How do you grip a surface that mixes greasy side chains with charges of both signs? This site on a YdhG-like domain-containing protein from Demequina puts tryptophan, methionine and phenylalanine among lysines and glutamates, and any polar group that a binder covers must give up some of its water.

The target sequence: MTHEEVERWMGHYDNPMKDVVQRIRQIILASDDRIEETIKWSTPTFTYKGNLASFFPKSTHHATLMFHEGALIPGTFRHLEGSGKEGRAMKIVSIAEAEERRDEINAIVQAWIAWKDGASTAS

The starting binder, a 116-residue nanobody: EVQLVESGGGLVQPGRSLTLSCAASGFTSSSIDMGWYRQAPGKQRELVAAILGFFPMYADSVKGRFTISRDNAKNSIYLQMNSLRPEDTALYYCAAEDNSTDPDYWGQGTQVTVSS

Computed backbone of the complex, before any changes:
């Protein structure tokens, strides 16, 4: 159902980075079956016990993933950019670069899930 | 508790401007997404503008006319609405979401009426 909403959104998305956005979306969803996708604030948003990431749809020179709590996700992630206390961005300019970032994106997704499940504080 | 306090609605003539304000309190995280929705009679509620983290976003129908901004020190967002048109007539809602949990929060709505 929410997948259908994101598919509909993609159908109306007129941006030169659309193919890159679609590839990143596929990478995130393939990382773990527990990640859900939906439309929040009129943009694709990936969720698991909170908002993992959303696309910034206005960027025309790169696909931009906005990690709303990117600074708080446990771990070190080379390509998360920003200096604020919470948000981070990952900027990707091509499908080839999206594939180069696949392992890092997967690591971010897994760290997010572990953090939200409280695995570091569980018995 | 979470509170969203809206102000700035009213009756204006086409081509004029209004500024909507929404102050948020009671959130435990500074990681809050905020924005404005509107609902015209007989239509579904639609996004007008939002700030996700630090990134502003706009519905196509308001691009170039509306500007969203955020004052983090006051936990407030503003919607500057320029060049208002009769089709902008709607009940405007402030909305907020805590990125660390899933609940959505809504203001009471403020009426904007654009009529000659």
């Amino acid at each position: 159902m929410t997948h259908e909403e994101v598919e509909r959104w993609m159908g109306h998305y007129d941006n030169p980075m659309k193919d890159v956005v679609q590839r990143i979306r596929q990478i995130i969803l393939a990382s773990d079956d527990r990640i859900e996708e939906t439309i929040k604030w009129s943009t694709p948003t990936f969720t698991y016990k909170g908002n993992l990431a959303s696309f910034f749809p206005k960027s025309t020179h790169h696909a931009t993933l906005m990690f709303h709590e990117g600074a708080l996700i446990p771990g070190t992630f080379r390509h998360l950019e920003g200096s604020g206390k919470e948000g981070r961005a990952m900027k990707i300019v091509s499908i080839a670069e999206a594939e180069e970032r696949r392992d890092e994106i997967n690591a971010i997704v897994q760290a997010w899930i572990a953090w939200k499940d409280g695995a570091s504080t569980a018995s | 508790e979470v509170q969203l306090v809206e102000s700035g609605g009213g009756l204006v003539q086409p081509g004029r401007s209004l500024t909507l304000s929404c102050a948020a309190s009671g959130f435990t995280s500074s990681s809050i997404d905020m924005g404005w929705y509107r609902q015209a009679p007989g239509k579904q509620r639609e996004l007008v503008a939002a700030i996700l983290g630090f990134f502003p976003m706009y519905a196509d129908s308001v691009k170039g006319r509306f500007t969203i901004s955020r004052d983090n020190a006051k936990n407030s967002i503003y919607l500057q609405m320029n060049s208002l048109r009769p089709e902008d007539t709607a009940l405007y809602y402030c909305a907020a979401e805590d990125n660390s949990t899933d609940p959505d929060y809504w203001g009471q709505g403020t009426q904007v009426t654009v009529s000659s």

Every structure here is computed, and every binding outcome is inferred from those models rather than measured. Numbering runs sequentially along each chain, without an antibody scheme. Each mutant is compared with the parent sequence, the best design so far, and the mutations fall in the binder's three recognition loops, CDR1 to CDR3.

## D102G

Adding D102G to the binder should make binding tighter. The starting design has no reliable placement on the target, while this mutant docks. The new CDR3 glycine makes no consistent contact, so the benefit may come from added flexibility or the removed charge. The mutation is kept.

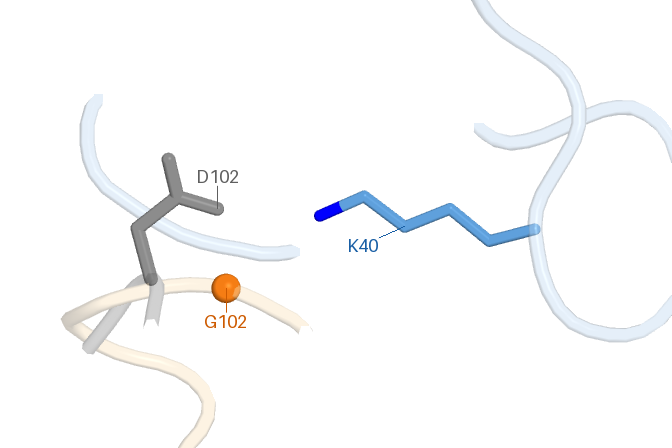
D102G near target K40, with the old side chain in gray, the new one in orange and target residues in blue. Here and below, any dashes link polar atoms that lie close in one sampled model; a bond that most other predictions lack is treated as absent in the text.

## L52I and G53V

What L52I and G53V do together is greatly boost predicted binding. In CDR2, I52 keeps leucine's contacts with target W41 and M66 but leaves H68. V53 nestles against target M66, H68 and G87, where glycine had no stable partner. Farther away, the backbone of binder S100 gains a hydrogen bond to target K116. Better filling of the interface is a plausible cause, though neither mutation is isolated. Both join the parent sequence.

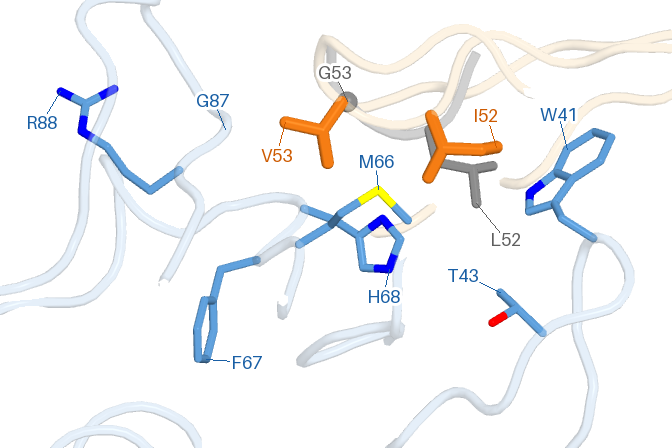
L52I and G53V among target residues including W41, M66, H68 and G87.

## D33E and F54G

The bottom line on D33E with F54G is poorer predicted binding. In CDR1, E33 still touches target W41 and hydrogen-bonds to H68. Removing the ring of F54 in CDR2 costs its contact with target R88, and CDR3 loses backbone hydrogen bonds to target K40 and K116. Either mutation could be responsible, and neither is kept.

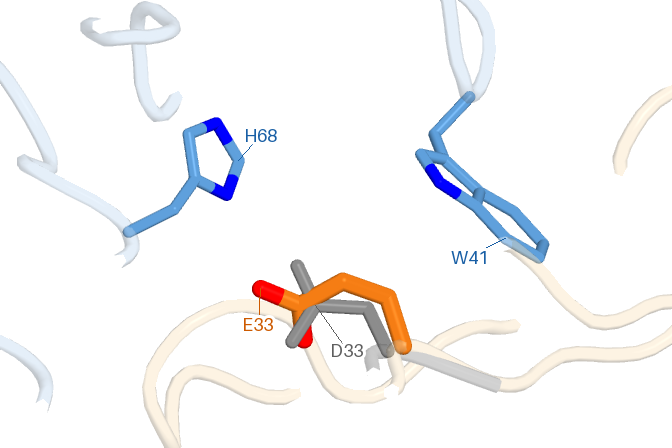
D33E beside target W41 and H68.

## D33E

Assessed with D33E alone, the binder is predicted to underperform the parent sequence. The longer acid adds packing against target H68, yet the same CDR3 bonds vanish, from binder G102 to target K40 and binder S100 to target K116. The extra length may nudge the neighboring loop, even with F54 intact.

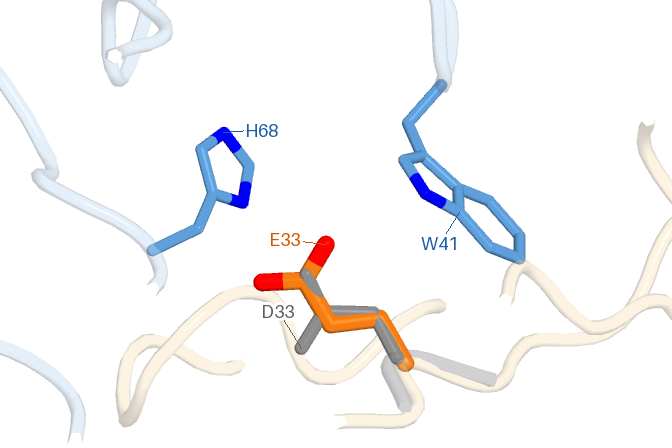
The single mutation D33E with target W41 and H68.

## F55M

For F55M, predicted affinity is similar to that of the parent sequence. The CDR2 phenylalanine lies against target F56, T64, M66 and A89, while methionine reaches only F56 and M66. Covering that hydrophobic pair seems sufficient, but with no clear gain, F55 stays.

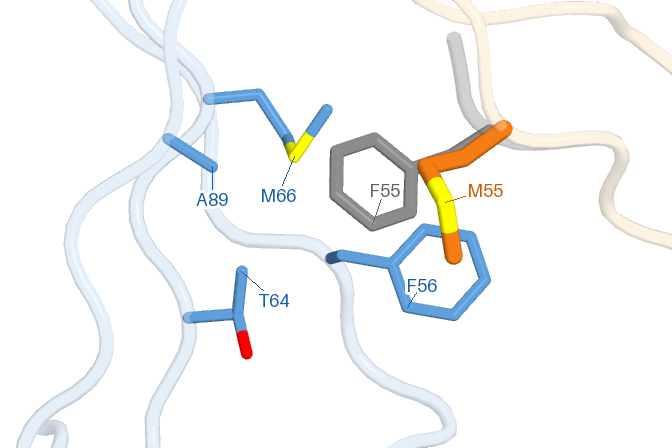
F55M with target F56, T64, M66 and A89.

## I52V and N99H

Carrying I52V and N99H, the binder forms a far weaker modelled interaction. V52 still meets target W41 and M66. In CDR3, N99 hydrogen-bonds to target N51 through both backbone and side chain, whereas histidine merely rests against N51 and H68. The loop's backbone bonds to target K40 and K116 also go. The contacts point toward position 99, though a double mutant cannot establish that.

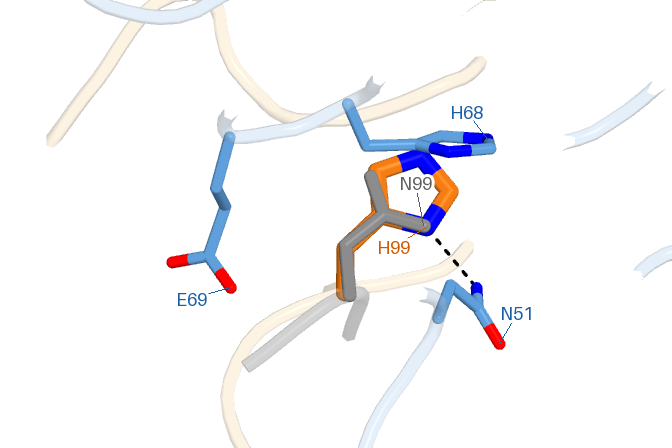
N99H with target N51, H68 and E69.

## N99D

Putting N99D into the binder should make binding much weaker. Aspartate has nearly the shape of asparagine, but its side chain cannot donate a hydrogen bond. The bonds to target N51 disappear, and the new negative charge sits near target E69, which probably repels it.

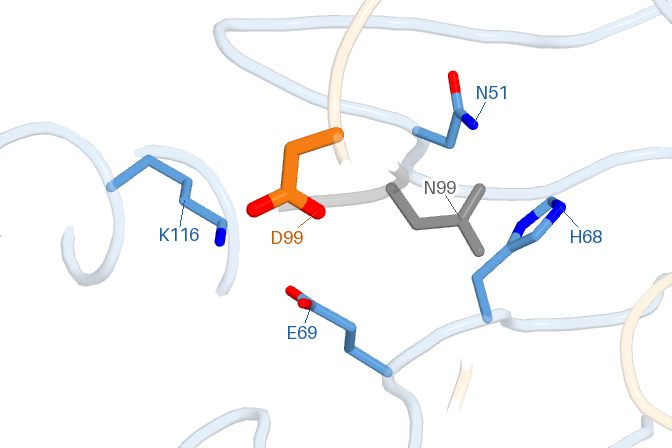
N99D with target N51, H68, E69 and K116.

## S30D

What S30D does, basically, is leave predicted binding as it was. This CDR1 position trades a hydrogen bond to target E86 for a like charge beside it. That looks unfavorable, and the contacts don't explain why it is tolerated. The parent sequence keeps serine.

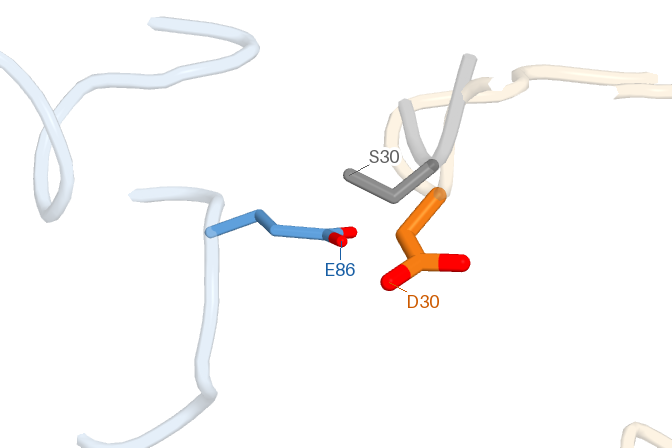
S30D beside target E86.

## G102H

The verdict on G102H is poorer predicted binding. In the parent sequence, glycine's backbone hydrogen-bonds to target K40. Histidine bonds to K40 through its side chain instead and touches target K40, T47 and G50. The added contact doesn't pay, perhaps because the loop prefers a shape that glycine adopts more easily.

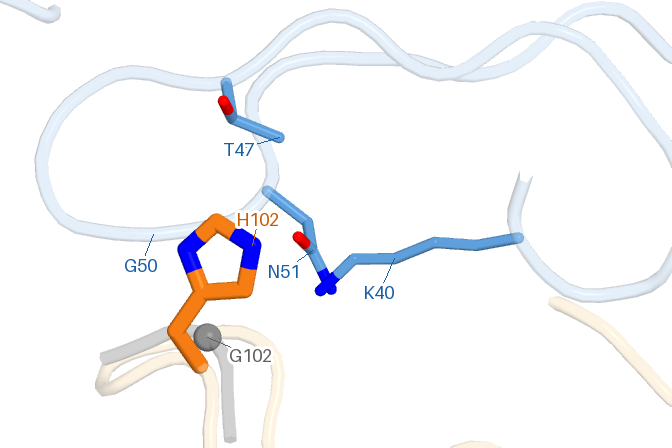
G102H with target K40, T47, G50 and N51.

## N99H

With N99H alone, the binder is predicted to fall far short of the parent sequence. Histidine touches target N51, H68 and E69, but the hydrogen bonds to N51 are gone, along with CDR3's backbone bonds to target K40 and K116. This mutation is therefore enough for a large loss without I52V.

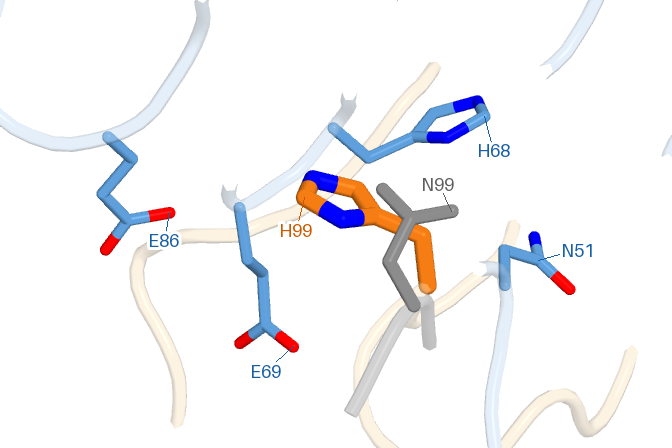
N99H with target N51, H68, E69 and E86.

## G35F and I52R

For G35F with I52R, expected affinity is far lower, and the model no longer places the binder convincingly. In the parent sequence, G35 of CDR1 just grazes target W41, while I52 sits against W41 and M66. A bulky ring could crowd the tryptophan, and arginine would bring charge into a greasy patch. Their effects can't be separated here.

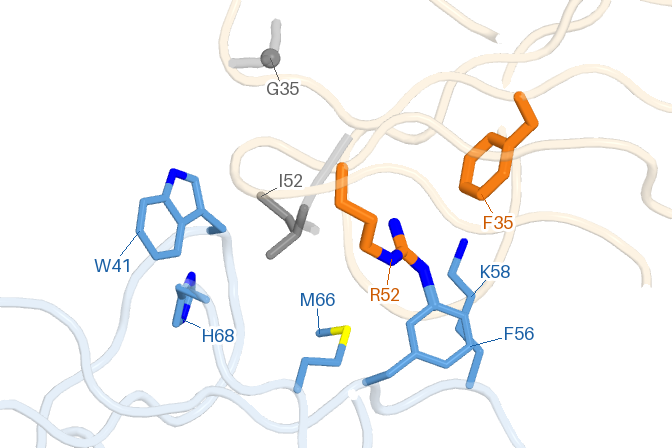
I52R and G35F with target W41, F56, K58, M66 and H68.

## Y58S and N99M

Carrying Y58S and N99M, the binder is expected to hold the target much more weakly. Position 58 in CDR2 keeps its hydrogen bond to target K58, which uses the binder's backbone. M99 only brushes target N51, and CDR3 again loses its bonds to target K40 and K116. This fits a need for asparagine, although Y58S may contribute.

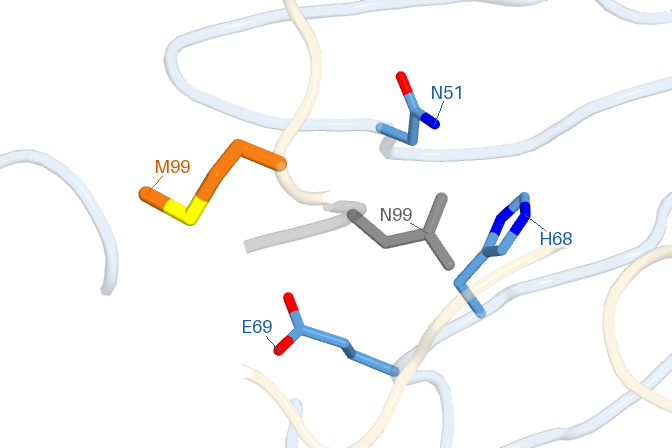
N99M with target N51, H68 and E69.

## F55M and G102P

Adding F55M and G102P should weaken binding. M55 again covers target F56 and M66. Proline, which has a constrained backbone and no amide hydrogen, loses glycine's bond to target K40 and only skims K40, G50 and N51. Since F55M alone is about neutral, proline is the likelier cause.

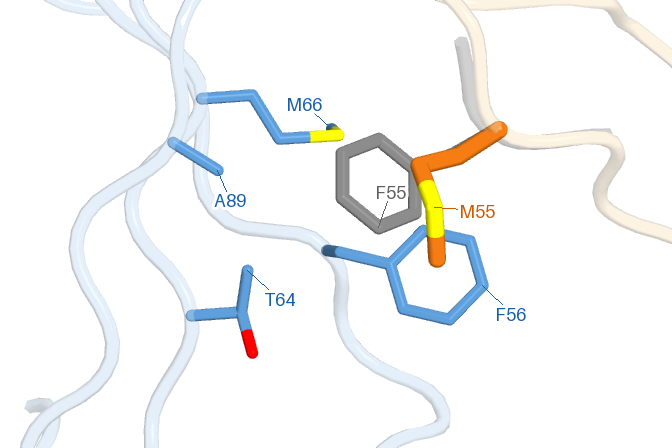
F55M beside target F56, T64, M66 and A89.

## D33T

D33T basically leaves predicted binding unchanged. Threonine stays against target W41 but gives up the hydrogen bond to H68. Elsewhere, binder G102 loses its bond to target K40, while binder E97 gains one to target W41. An acid at position 33 appears dispensable, but the mutation is not carried forward.

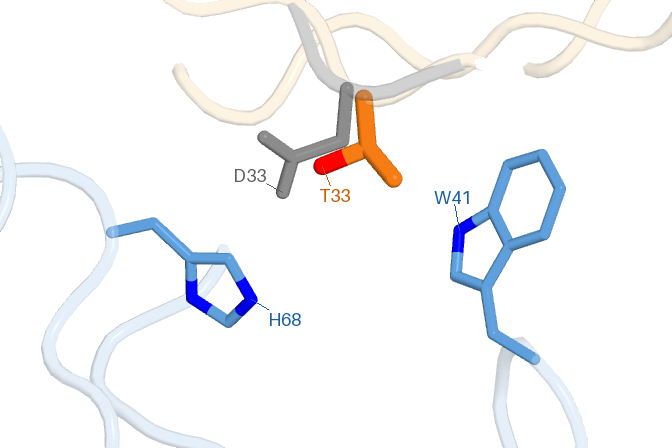
D33T with target W41 and H68.

## M57K

The bottom line on M57K is much poorer predicted binding. This CDR2 methionine lies on target F56 and P57, and with lysine the binder has no dependable docked position. Both side chains are long and flexible, so the likely problem is burying a charge against nonpolar rings.

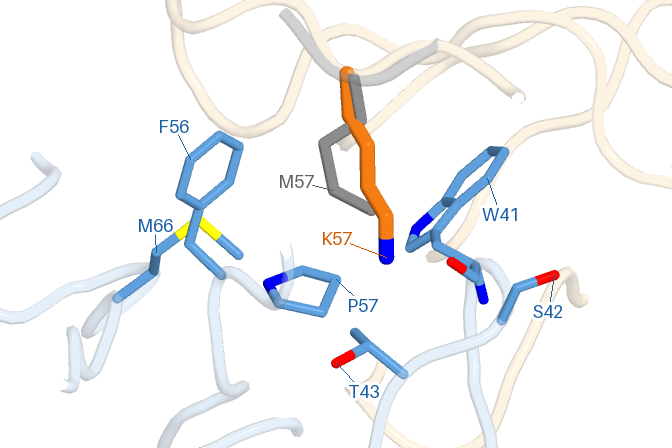
M57K laid onto the parent sequence's pose, with target residues including W41, F56, P57 and M66.

## S100T and G102Q

Assessed with S100T and G102Q, the binder is predicted to underperform the parent sequence. S100 hydrogen-bonds to target E69 and, through its backbone, to K116, whereas threonine only grazes target G50. Q102 loses the bond to target K40 and finds no lasting replacement. Together, the larger residues seem to loosen this stretch of CDR3.

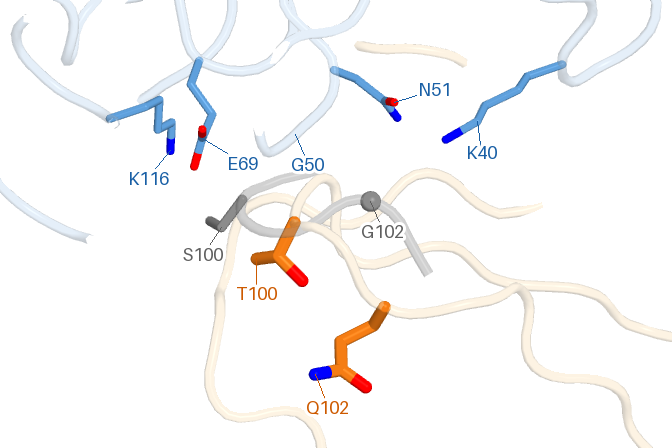
S100T and G102Q with target K40, G50, N51, E69 and K116.

## D33E and E97S

For D33E with E97S, predicted affinity is higher than that of the parent sequence. In CDR3, S97 gives up glutamate's salt bridge to target K40 but still touches W41 and hydrogen-bonds to N51. Binder D104 now packs against target K40. E33 keeps the hydrogen bond to target H68 and shifts its packing from W41 to H68.

Because D33E alone is unfavorable, E97S makes the difference in this pairing, perhaps by easing crowding or repulsion between two glutamates. Whether it would help alone is untested. Both mutations are kept.

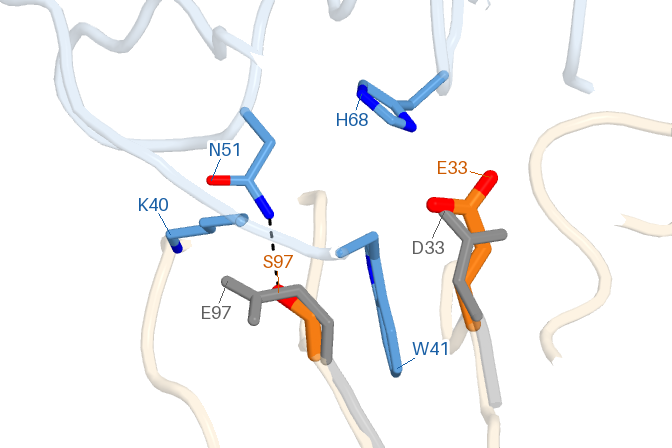
E97S and D33E with target K40, W41, N51 and H68.

## What this target wants

The best design combines D33E, L52I, G53V, E97S and D102G. It has a confidently modelled interface and is predicted to bind far better than the start.

Its sequence: EVQLVESGGGLVQPGRSLTLSCAASGFTSSSIEMGWYRQAPGKQRELVAAIIVFFPMYADSVKGRFTISRDNAKNSIYLQMNSLRPEDTALYYCAASDNSTGPDYWGQGTQVTVSS

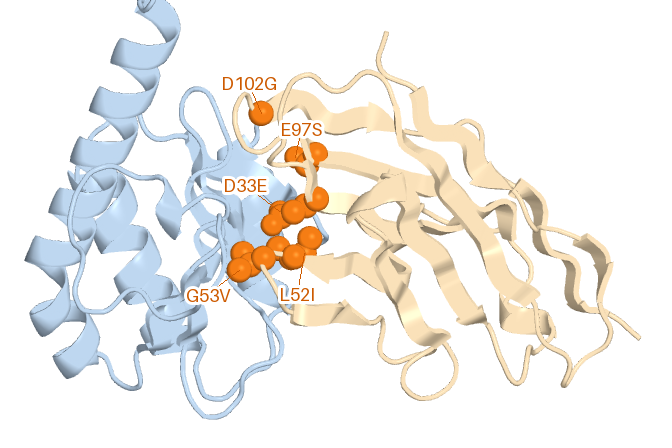
The final complex, with the target in pale blue, the binder in pale orange and side chains that differ from the start as orange spheres.

The predictions favor a hydrophobic CDR2. Binder I52, V53, F55 and M57 cover the patch around target W41, F56, P57 and M66, while F54 lies against target R88. Methionine also serves at position 55. The binder's framework residues Y37 and L47 help enclose target W41, and its D60 and D104 form salt bridges with target K58 and K40, respectively.

In CDR3, they favor compact residues with well-placed hydrogen bonds: asparagine at 99 to pair with target N51, serine at 100 for target E69 and K116, and glycine at 102 for target K40. Binder positions 30 and 33 allow some variation, though glutamate at 33 is favored only alongside serine at 97, so those two positions are best judged together.

The models argue against replacing N99, enlarging G102 or putting lysine at 57, and against combining bulk at 35 with arginine at 52. They reward matching the local chemistry more consistently than simply adding contact.